# Side-chain preferences at a nanobody interface with ribosomal protein uS11

The target is uS11, a protein of the small ribosomal subunit. The site considered here spans the face of its β-sheet, together with neighbouring loops and helix residues.

Target sequence: MAKDATRIRRRERKNIASGIAHVNSSFNNTTITITDAQGNAIAWSSAGTMGFKGSRKSTPYAAQVAAEDVAKKAQEHGMRTLEVEVAGPGSGRESALRALQAAGFTVTSIRDVTTIPHNGCRPRKRRRV

Starting nanobody (VHH): QLQLVESGGGLVQAGGSMRLSCAASGFTNIAFMGWHRQAPGKQRELVAKIYNEFARYDDSVKGRFTISRDNTKNTVYLQMNSLKVEDTAVYYCAALFKRGDEPYTYWGQGTQVTVSS

In silico complex, binder last:
């Protein structure tokens, strides 16, 4: 047995017409990941992967370049439609979205999860405990 | 040597609570982590995912479930309150990560959650 294929899922090479773009726009970087509807990874790009450094990684232009790169990768798998999820307050959110649309994707929905308040790193002491 | 270790599943009565844990080791460049579930005869569906401090929930669990992360232990939690029989499923932890220039999704083995009426 050469591999553990049951635990690690690569993207399928078949024609994948629709997917989900996960735009994580942090203060320091914009990362864009495309998955199929089941959550399996298809493509990834980031401002850092495109060669931007330091504060330039968080610019709208760096986000545009990352989005153009990931769009090309996803289109190689036949992808035509995207749902978009945007997380984080970074300045590249709008540029990434527009670049995906300009690459020819039909964007069927846009969900912004930035404003959902959650205690990611702190223990919670709540009235229900 | 990648690992996702789920724990916390089991049997619980409707209206009860349960907390799932998922400890990750060996990963670099994780984009996000989350929980999916698969009920008998259904496809696997998203329950919740977390991007550092931001979270997304499926509408069916919003207000009842809370996802959180402990970065010191690289562990993601799913607190499930007001459980319903419809929440019965195998719950899978997932991590989306990059190795080299390629993205991958790593799926856990799953933990059974059974909600009895």
């Amino acid at each position: 047995m050469a591999k553990d294929a049951t635990r690690i899922r690569r993207r399928e090479r078949k024609n994948i017409a629709s997917g989900i773009a996960h735009v994580n726009s942090s203060f320091n970087n914009t990362t864009i990941t495309i998955t199929d509807a089941q959550g399996n990874a298809i493509a990834w790009s980031s401002a850092g992967t495109m060669g931007f450094k330091g504060s330039r990684k968080s610019t709208p232009y760096a986000a545009q370049v990352a989005a153009e790169d990931v769009a090309k990768k996803a289109q190689e798998h036949g992808m035509r439609t995207l749902e978009v999820e945007v997380a984080g307050p970074g300045s590249g959110r709008e540029s990434a979205l527009r670049a995906l649309q300009a690459a020819g994707f039909t964007v069927t929905s846009i969900r912004d999860v930035t404003t959902i308040p959650h205690n990611g790193c702190r223990p919670r002491k709540r009235r229900r405990v | 040597q990648l690992q996702l270790v789920e724990s916390g599943g089991g049997l619980v009565q409707a209206g009860g609570s349960m907390r799932l844990s998922c400890a990750a080791s060996g990963f670099t460049n994780i984009a996000f982590m989350g929980w999916h579930r698969q009920a008998p005869g259904k496809q696997r569906e998203l329950v919740a995912k977390i991007y550092n401090e931001f979270a997304r929930y499926d509408d069916s669990v919003k207000g009842r479930f809370t996802i959180s992360r402990d970065n010191t232990k690289n562990t993601v939690y799913l607190q499930m309150n007001s459980l319903k029989v419809e929440d019965t499923a195998v719950y899978y932890c997932a991590a989306l990560f990059k190795r080299g220039d390629e993205p991958y999704t790593y799926w856990g083995q799953g933990t059974q959650v059974t909600v009895s009426s």

Residues are numbered sequentially along each chain, not by an antibody scheme. Every gain, loss or lack of change described here is a computed estimate rather than a measurement, as is every structure. Each candidate is made from, and compared with, the best design so far, called the template.

## The sheet face and its flanking loops

The first candidate combines K49Y in CDR2 with Y106E in CDR3 and is predicted to bind far more weakly. In the template, binder Lys49 hydrogen-bonds to target His22 and forms a salt bridge with target Glu85, while binder Tyr106 lies against and hydrogen-bonds to target Arg7. The candidate cannot be placed reliably, so its contacts are unknown, although a neutral tyrosine could not preserve the salt bridge.

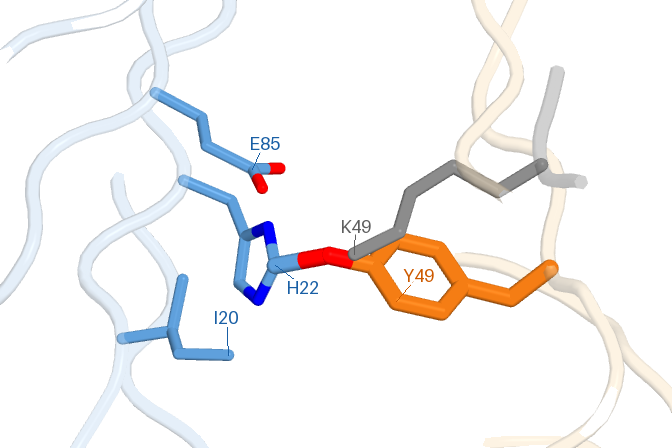
K49Y near target Ile20, His22 and Glu85, with the old side chain gray, the new one orange and target residues blue. These views use one predicted model apiece and draw its polar contacts as dashes; the text goes by what most predictions agree on, which may be fewer bonds.

With A31Q in CDR1, F54W in CDR2 and K98A in CDR3, the nanobody is predicted to bind more tightly. Its Gln31 keeps alanine's contact with target Trp44 and adds hydrogen bonds to that residue and target Thr31. The larger ring of binder Trp54 still covers target Gly88, Pro89 and Thr114, but also reaches Ala87 and hydrogen-bonds to the Thr114 backbone. Binder Ala98 stays against target Trp44, giving up lysine's hydrogen bond to target Thr49. The gains appear to outweigh this loss, and all three mutations enter the template.

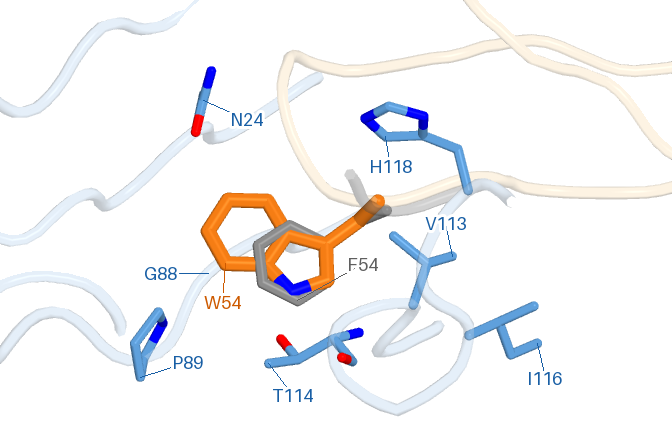
F54W among target residues including Gly88, Pro89 and Thr114.

Pairing Q31V with the CDR3 mutation P103W gives much weaker predicted binding. Valine cannot make the side-chain hydrogen bonds of binder Gln31, and tryptophan may be too large for the place binder Pro103 occupies against target Ala41, Ala43 and Trp44. Without a dependable model of the complex, both explanations are tentative.

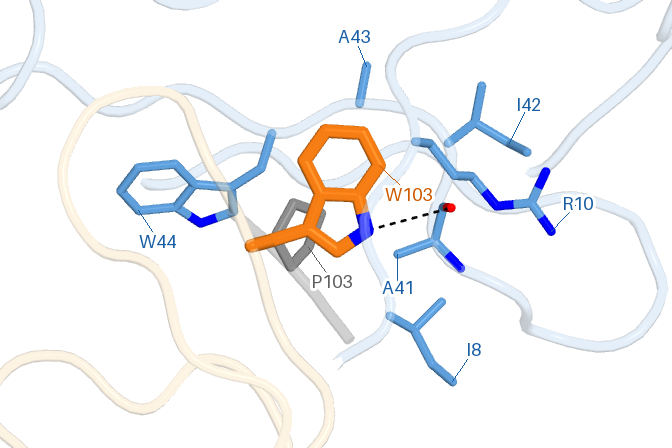
P103W beside target Ala41, Ala43 and Trp44.

A candidate carrying R56Y in CDR2, with G100W and D101Q in CDR3, is predicted to bind far more weakly. Binder Tyr56 hydrogen-bonds to target Arg111 and removes a close pairing of positive charges, but sacrifices arginine's salt bridge to target Glu85. Binder Gln101 likewise loses aspartate's salt bridge to target Lys73, and binder Trp100 finds no lasting partner. The lost charge pairs are a plausible cause.

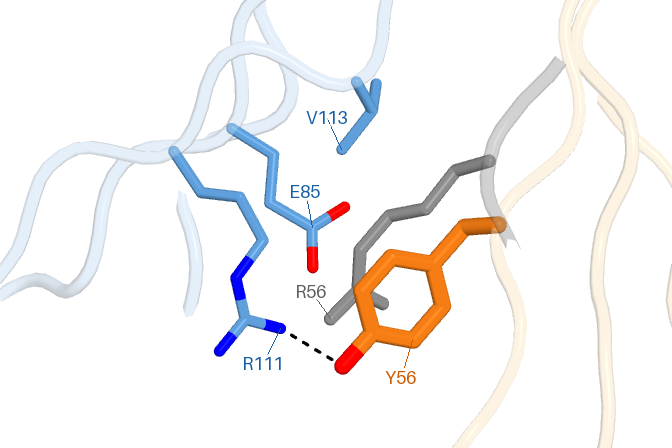
R56Y with target Glu85, Arg111 and Val113.

W54I and R56K together also weaken predicted binding sharply, and no trustworthy pose emerges. Isoleucine lacks the broad ring that binder Trp54 spreads over target Gly88 and Pro89. Lysine keeps the charge of binder Arg56, but may not reproduce its fit against target Glu85 and Val113.

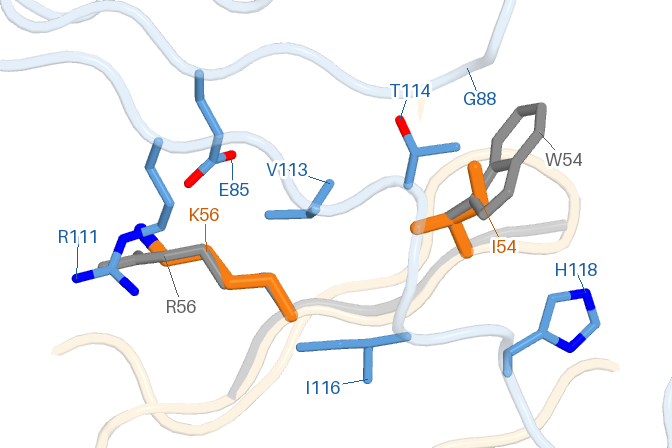
W54I and R56K laid onto the template's pose, near target Glu85, Gly88, Arg111 and Thr114.

The next candidate, Y51K in CDR2 with Y104W in CDR3, is predicted to bind much more weakly. Binder Tyr51 hydrogen-bonds to target His22 and Glu85 and rests on target Ala87 and Val113, whereas binder Tyr104 only grazes target Ala41. The new arrangement is uncertain, but losing the more engaged tyrosine seems the likelier cause.

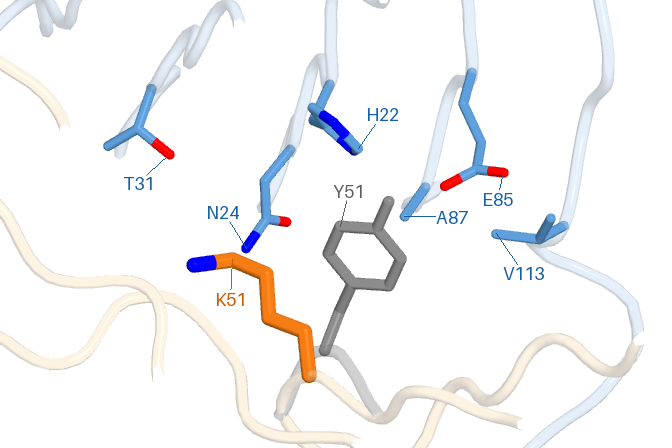
Y51K laid onto the template's pose, near target His22, Glu85, Ala87 and Val113.

## The Trp44 patch and the His22–Glu85 pair of uS11

Introducing A55F in CDR2 and P103L tightens predicted binding, and both are carried forward. Binder Leu103 retains proline's contacts and extends to target Thr33. Binder Phe55 touches target His118 as alanine does, although a backbone hydrogen bond with target Ile116 disappears. Nearby, binder Gln31 trades its hydrogen bonds for contact with target Thr33, binder Leu96 reaches target Thr35, and the backbone of binder Gly100 bonds to target Trp44. Broader packing may explain the gain, but neither mutation is tested alone.

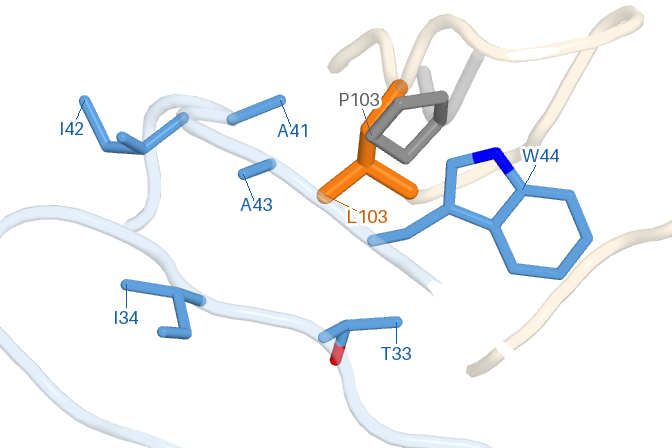
P103L beside target Thr33, Ala41, Ala43 and Trp44.

On this template, K49H with Y106R is predicted to bind far more weakly. The shorter, mostly neutral histidine makes only slight contact with target His22, losing both the hydrogen bond and the salt bridge to target Glu85. Binder position 106 has no stable contact before or after, which points to the loss of Lys49 as the main cause.

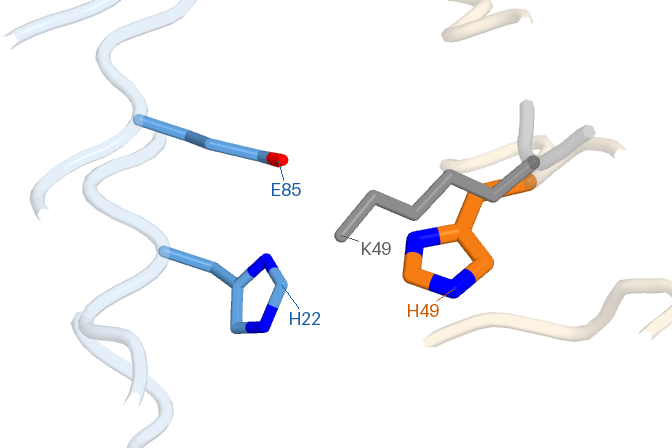
K49H with target His22 and Glu85.

Predicted binding also falls steeply with N52L in CDR2 and A98Y. Binder residue 52 still just brushes target Asn24, and binder residue 98 still lies against target Trp44, so the direct contacts explain little. Binder Gln31 loses touch with target Thr33, however, and binder Gly100 loses its backbone hydrogen bond, suggesting that added bulk displaces the loops.

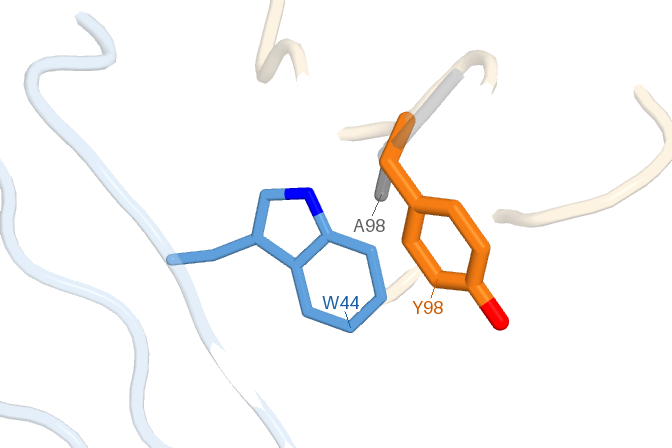
A98Y beside target Trp44.

The CDR3 pair L96V and L103P is predicted to bind more tightly and becomes the template. Whereas binder Leu96 sits against target Thr33, Thr35 and Ala41, valine only skims the surface, and the restored proline no longer reaches Thr33. Backbone hydrogen bonds from binder Gly100 and Asp101 to target Trp44 also vanish. In exchange, binder Gln31 regains its bonds to target Thr31 and Trp44, and binder framework Gln43 bonds to target Gln38. The smaller side chains may allow these polar groups to settle into place.

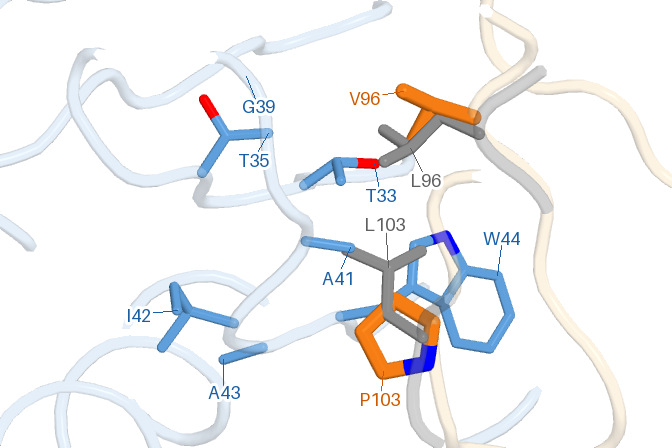
L103P and L96V near target Thr33, Thr35, Ala41 and Trp44.

## The surface beneath CDR2

Combining Y51W, N52D and A98P weakens predicted binding. Binder Trp51 preserves contact with target Ala87 and Val113, but loses tyrosine's hydrogen bonds to target His22 and Glu85. Binder Asp52 gains a hydrogen bond to target Asn24, and binder Pro98 remains against target Trp44. The new bond apparently does not make up for the missing hydroxyl.

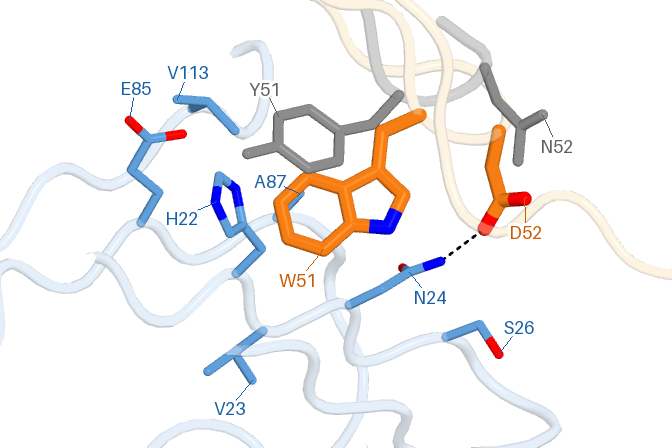
Y51W and N52D near target His22, Asn24, Glu85 and Ala87.

The candidate bearing W54L, R56E and G100L is predicted to bind much more weakly. Binder Leu54 keeps target Ala87 and Val113 but leaves Gly88, Pro89, Thr114 and Thr115 uncovered. Binder Glu56 forms a salt bridge with target Arg111, yet now faces the like charge of target Glu85, and binder Leu100 makes no persistent contact. Reduced coverage and charge repulsion may both contribute.

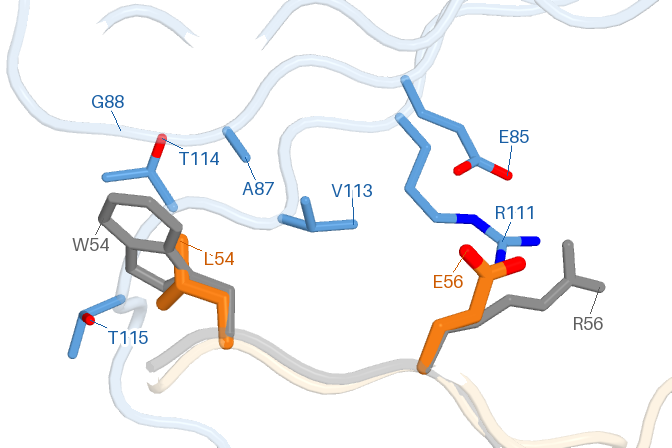
W54L and R56E near target Glu85, Ala87, Arg111 and Val113, with the template laid onto the new pose.

Q31A and W54F, which restore two starting residues, give far weaker predicted binding. Binder Ala31 loses the hydrogen bonds to target Thr31 and Trp44. Binder Phe54 keeps most of tryptophan's contacts, but both it and binder Tyr51 lose target Val113. This supports the value of Gln31 and Trp54 as a pair, without separating their shares.

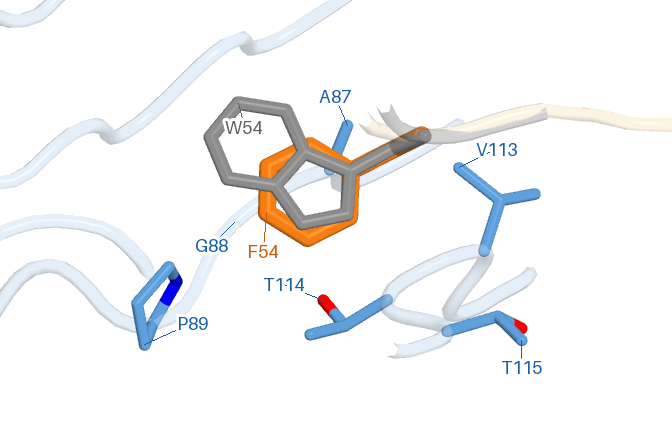
W54F near target Gly88, Pro89, Val113 and Thr114, with the template laid onto the new pose.

With F55A and the CDR3 mutations F97Y and R99S, predicted binding is essentially unchanged, and the template is retained. Binder position 55 now only grazes target Val113 with either side chain, and the other two positions hold no steady contact before or after. Their peripheral placement probably explains the tolerance.

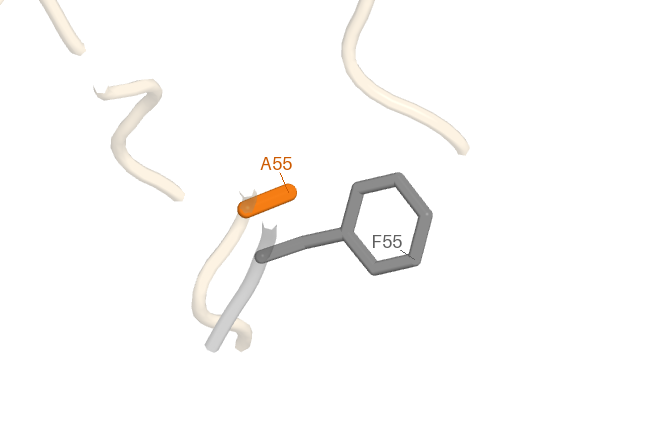
F55A, with no target residue close enough to be drawn.

Changing CDR2 through K49Y, Y51F and W54H yields a candidate predicted to bind far more weakly. No reliable complex is obtained. Although all three new residues are aromatic, they remove the charge and hydroxyl that engage target His22 and Glu85 and shrink the ring over target Pro89, any of which could matter.

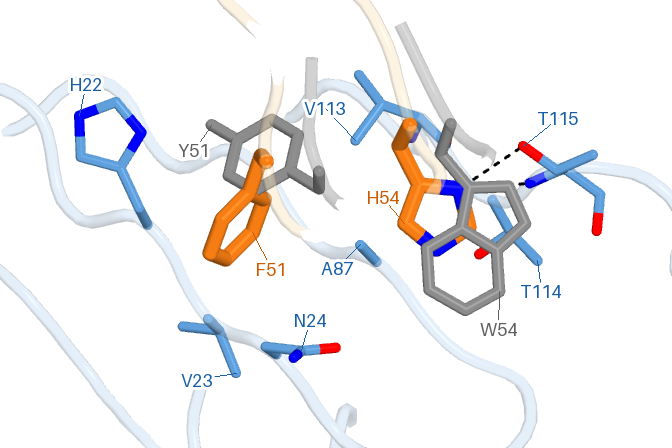
W54H and Y51F near target His22, Ala87, Val113 and Thr114.

## The target loop from Gly39 to Ala41

The CDR3 combination of A98V and T105Q is predicted to bind more weakly. Binder Val98 still meets target Trp44. Binder Thr105 hydrogen-bonds to the backbone of target Gly39 and Ala41, whereas glutamine keeps only the Ala41 bond and leans on target Asn40, which loses its hydrogen bond to binder Trp107. The shorter threonine seems better matched to this loop, although valine may share responsibility.

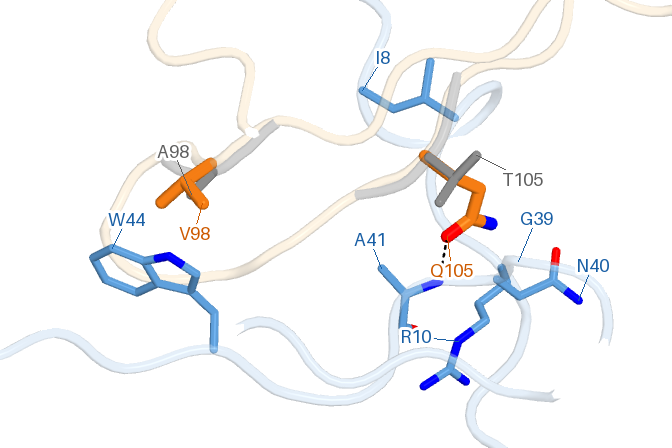
T105Q and A98V near target Gly39, Asn40, Ala41 and Trp44.

## The interface as a whole

The best design is the template established by L96V and L103P. It differs from the start by A31Q, F54W, A55F, L96V and K98A, and is predicted to bind far more tightly.

Final sequence: QLQLVESGGGLVQAGGSMRLSCAASGFTNIQFMGWHRQAPGKQRELVAKIYNEWFRYDDSVKGRFTISRDNTKNTVYLQMNSLKVEDTAVYYCAAVFARGDEPYTYWGQGTQVTVSS

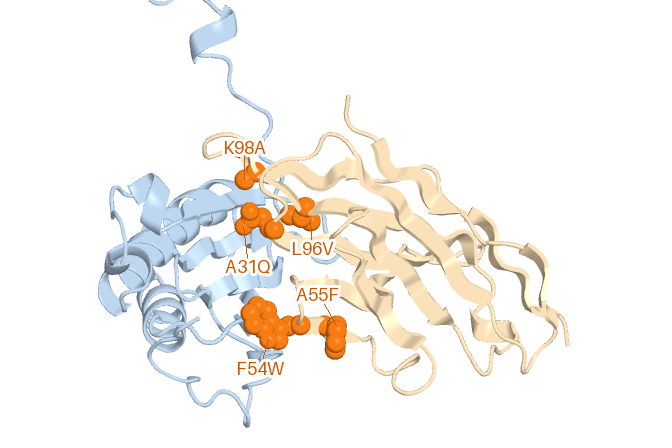
The final complex, with the target pale blue, the binder pale orange and side chains that differ from the start as orange spheres.

In CDR2, the predictions favor Lys49, Tyr51 and Arg56, which supply positive charge and hydrogen bonds around target His22 and Glu85. Beside them, they favor a broad Trp54 ring spanning target Ala87 to Pro89 and Val113 to Thr115. Around target Trp44, they favor a hydrogen-bonding Gln31 and a compact Ala98 and Pro103 in the binder, accompanied by Val96, with Thr105 engaging the backbone of the nearby target loop. Binder positions 55, 97 and 99 appear more permissive.

The predictions disfavor removing or reversing the charges facing target Glu85, losing the hydroxyl at binder position 51, shrinking the ring at 54, and placing large aromatics at 98, 100 or 103. Because every candidate carries several mutations, these preferences are inferred from combinations.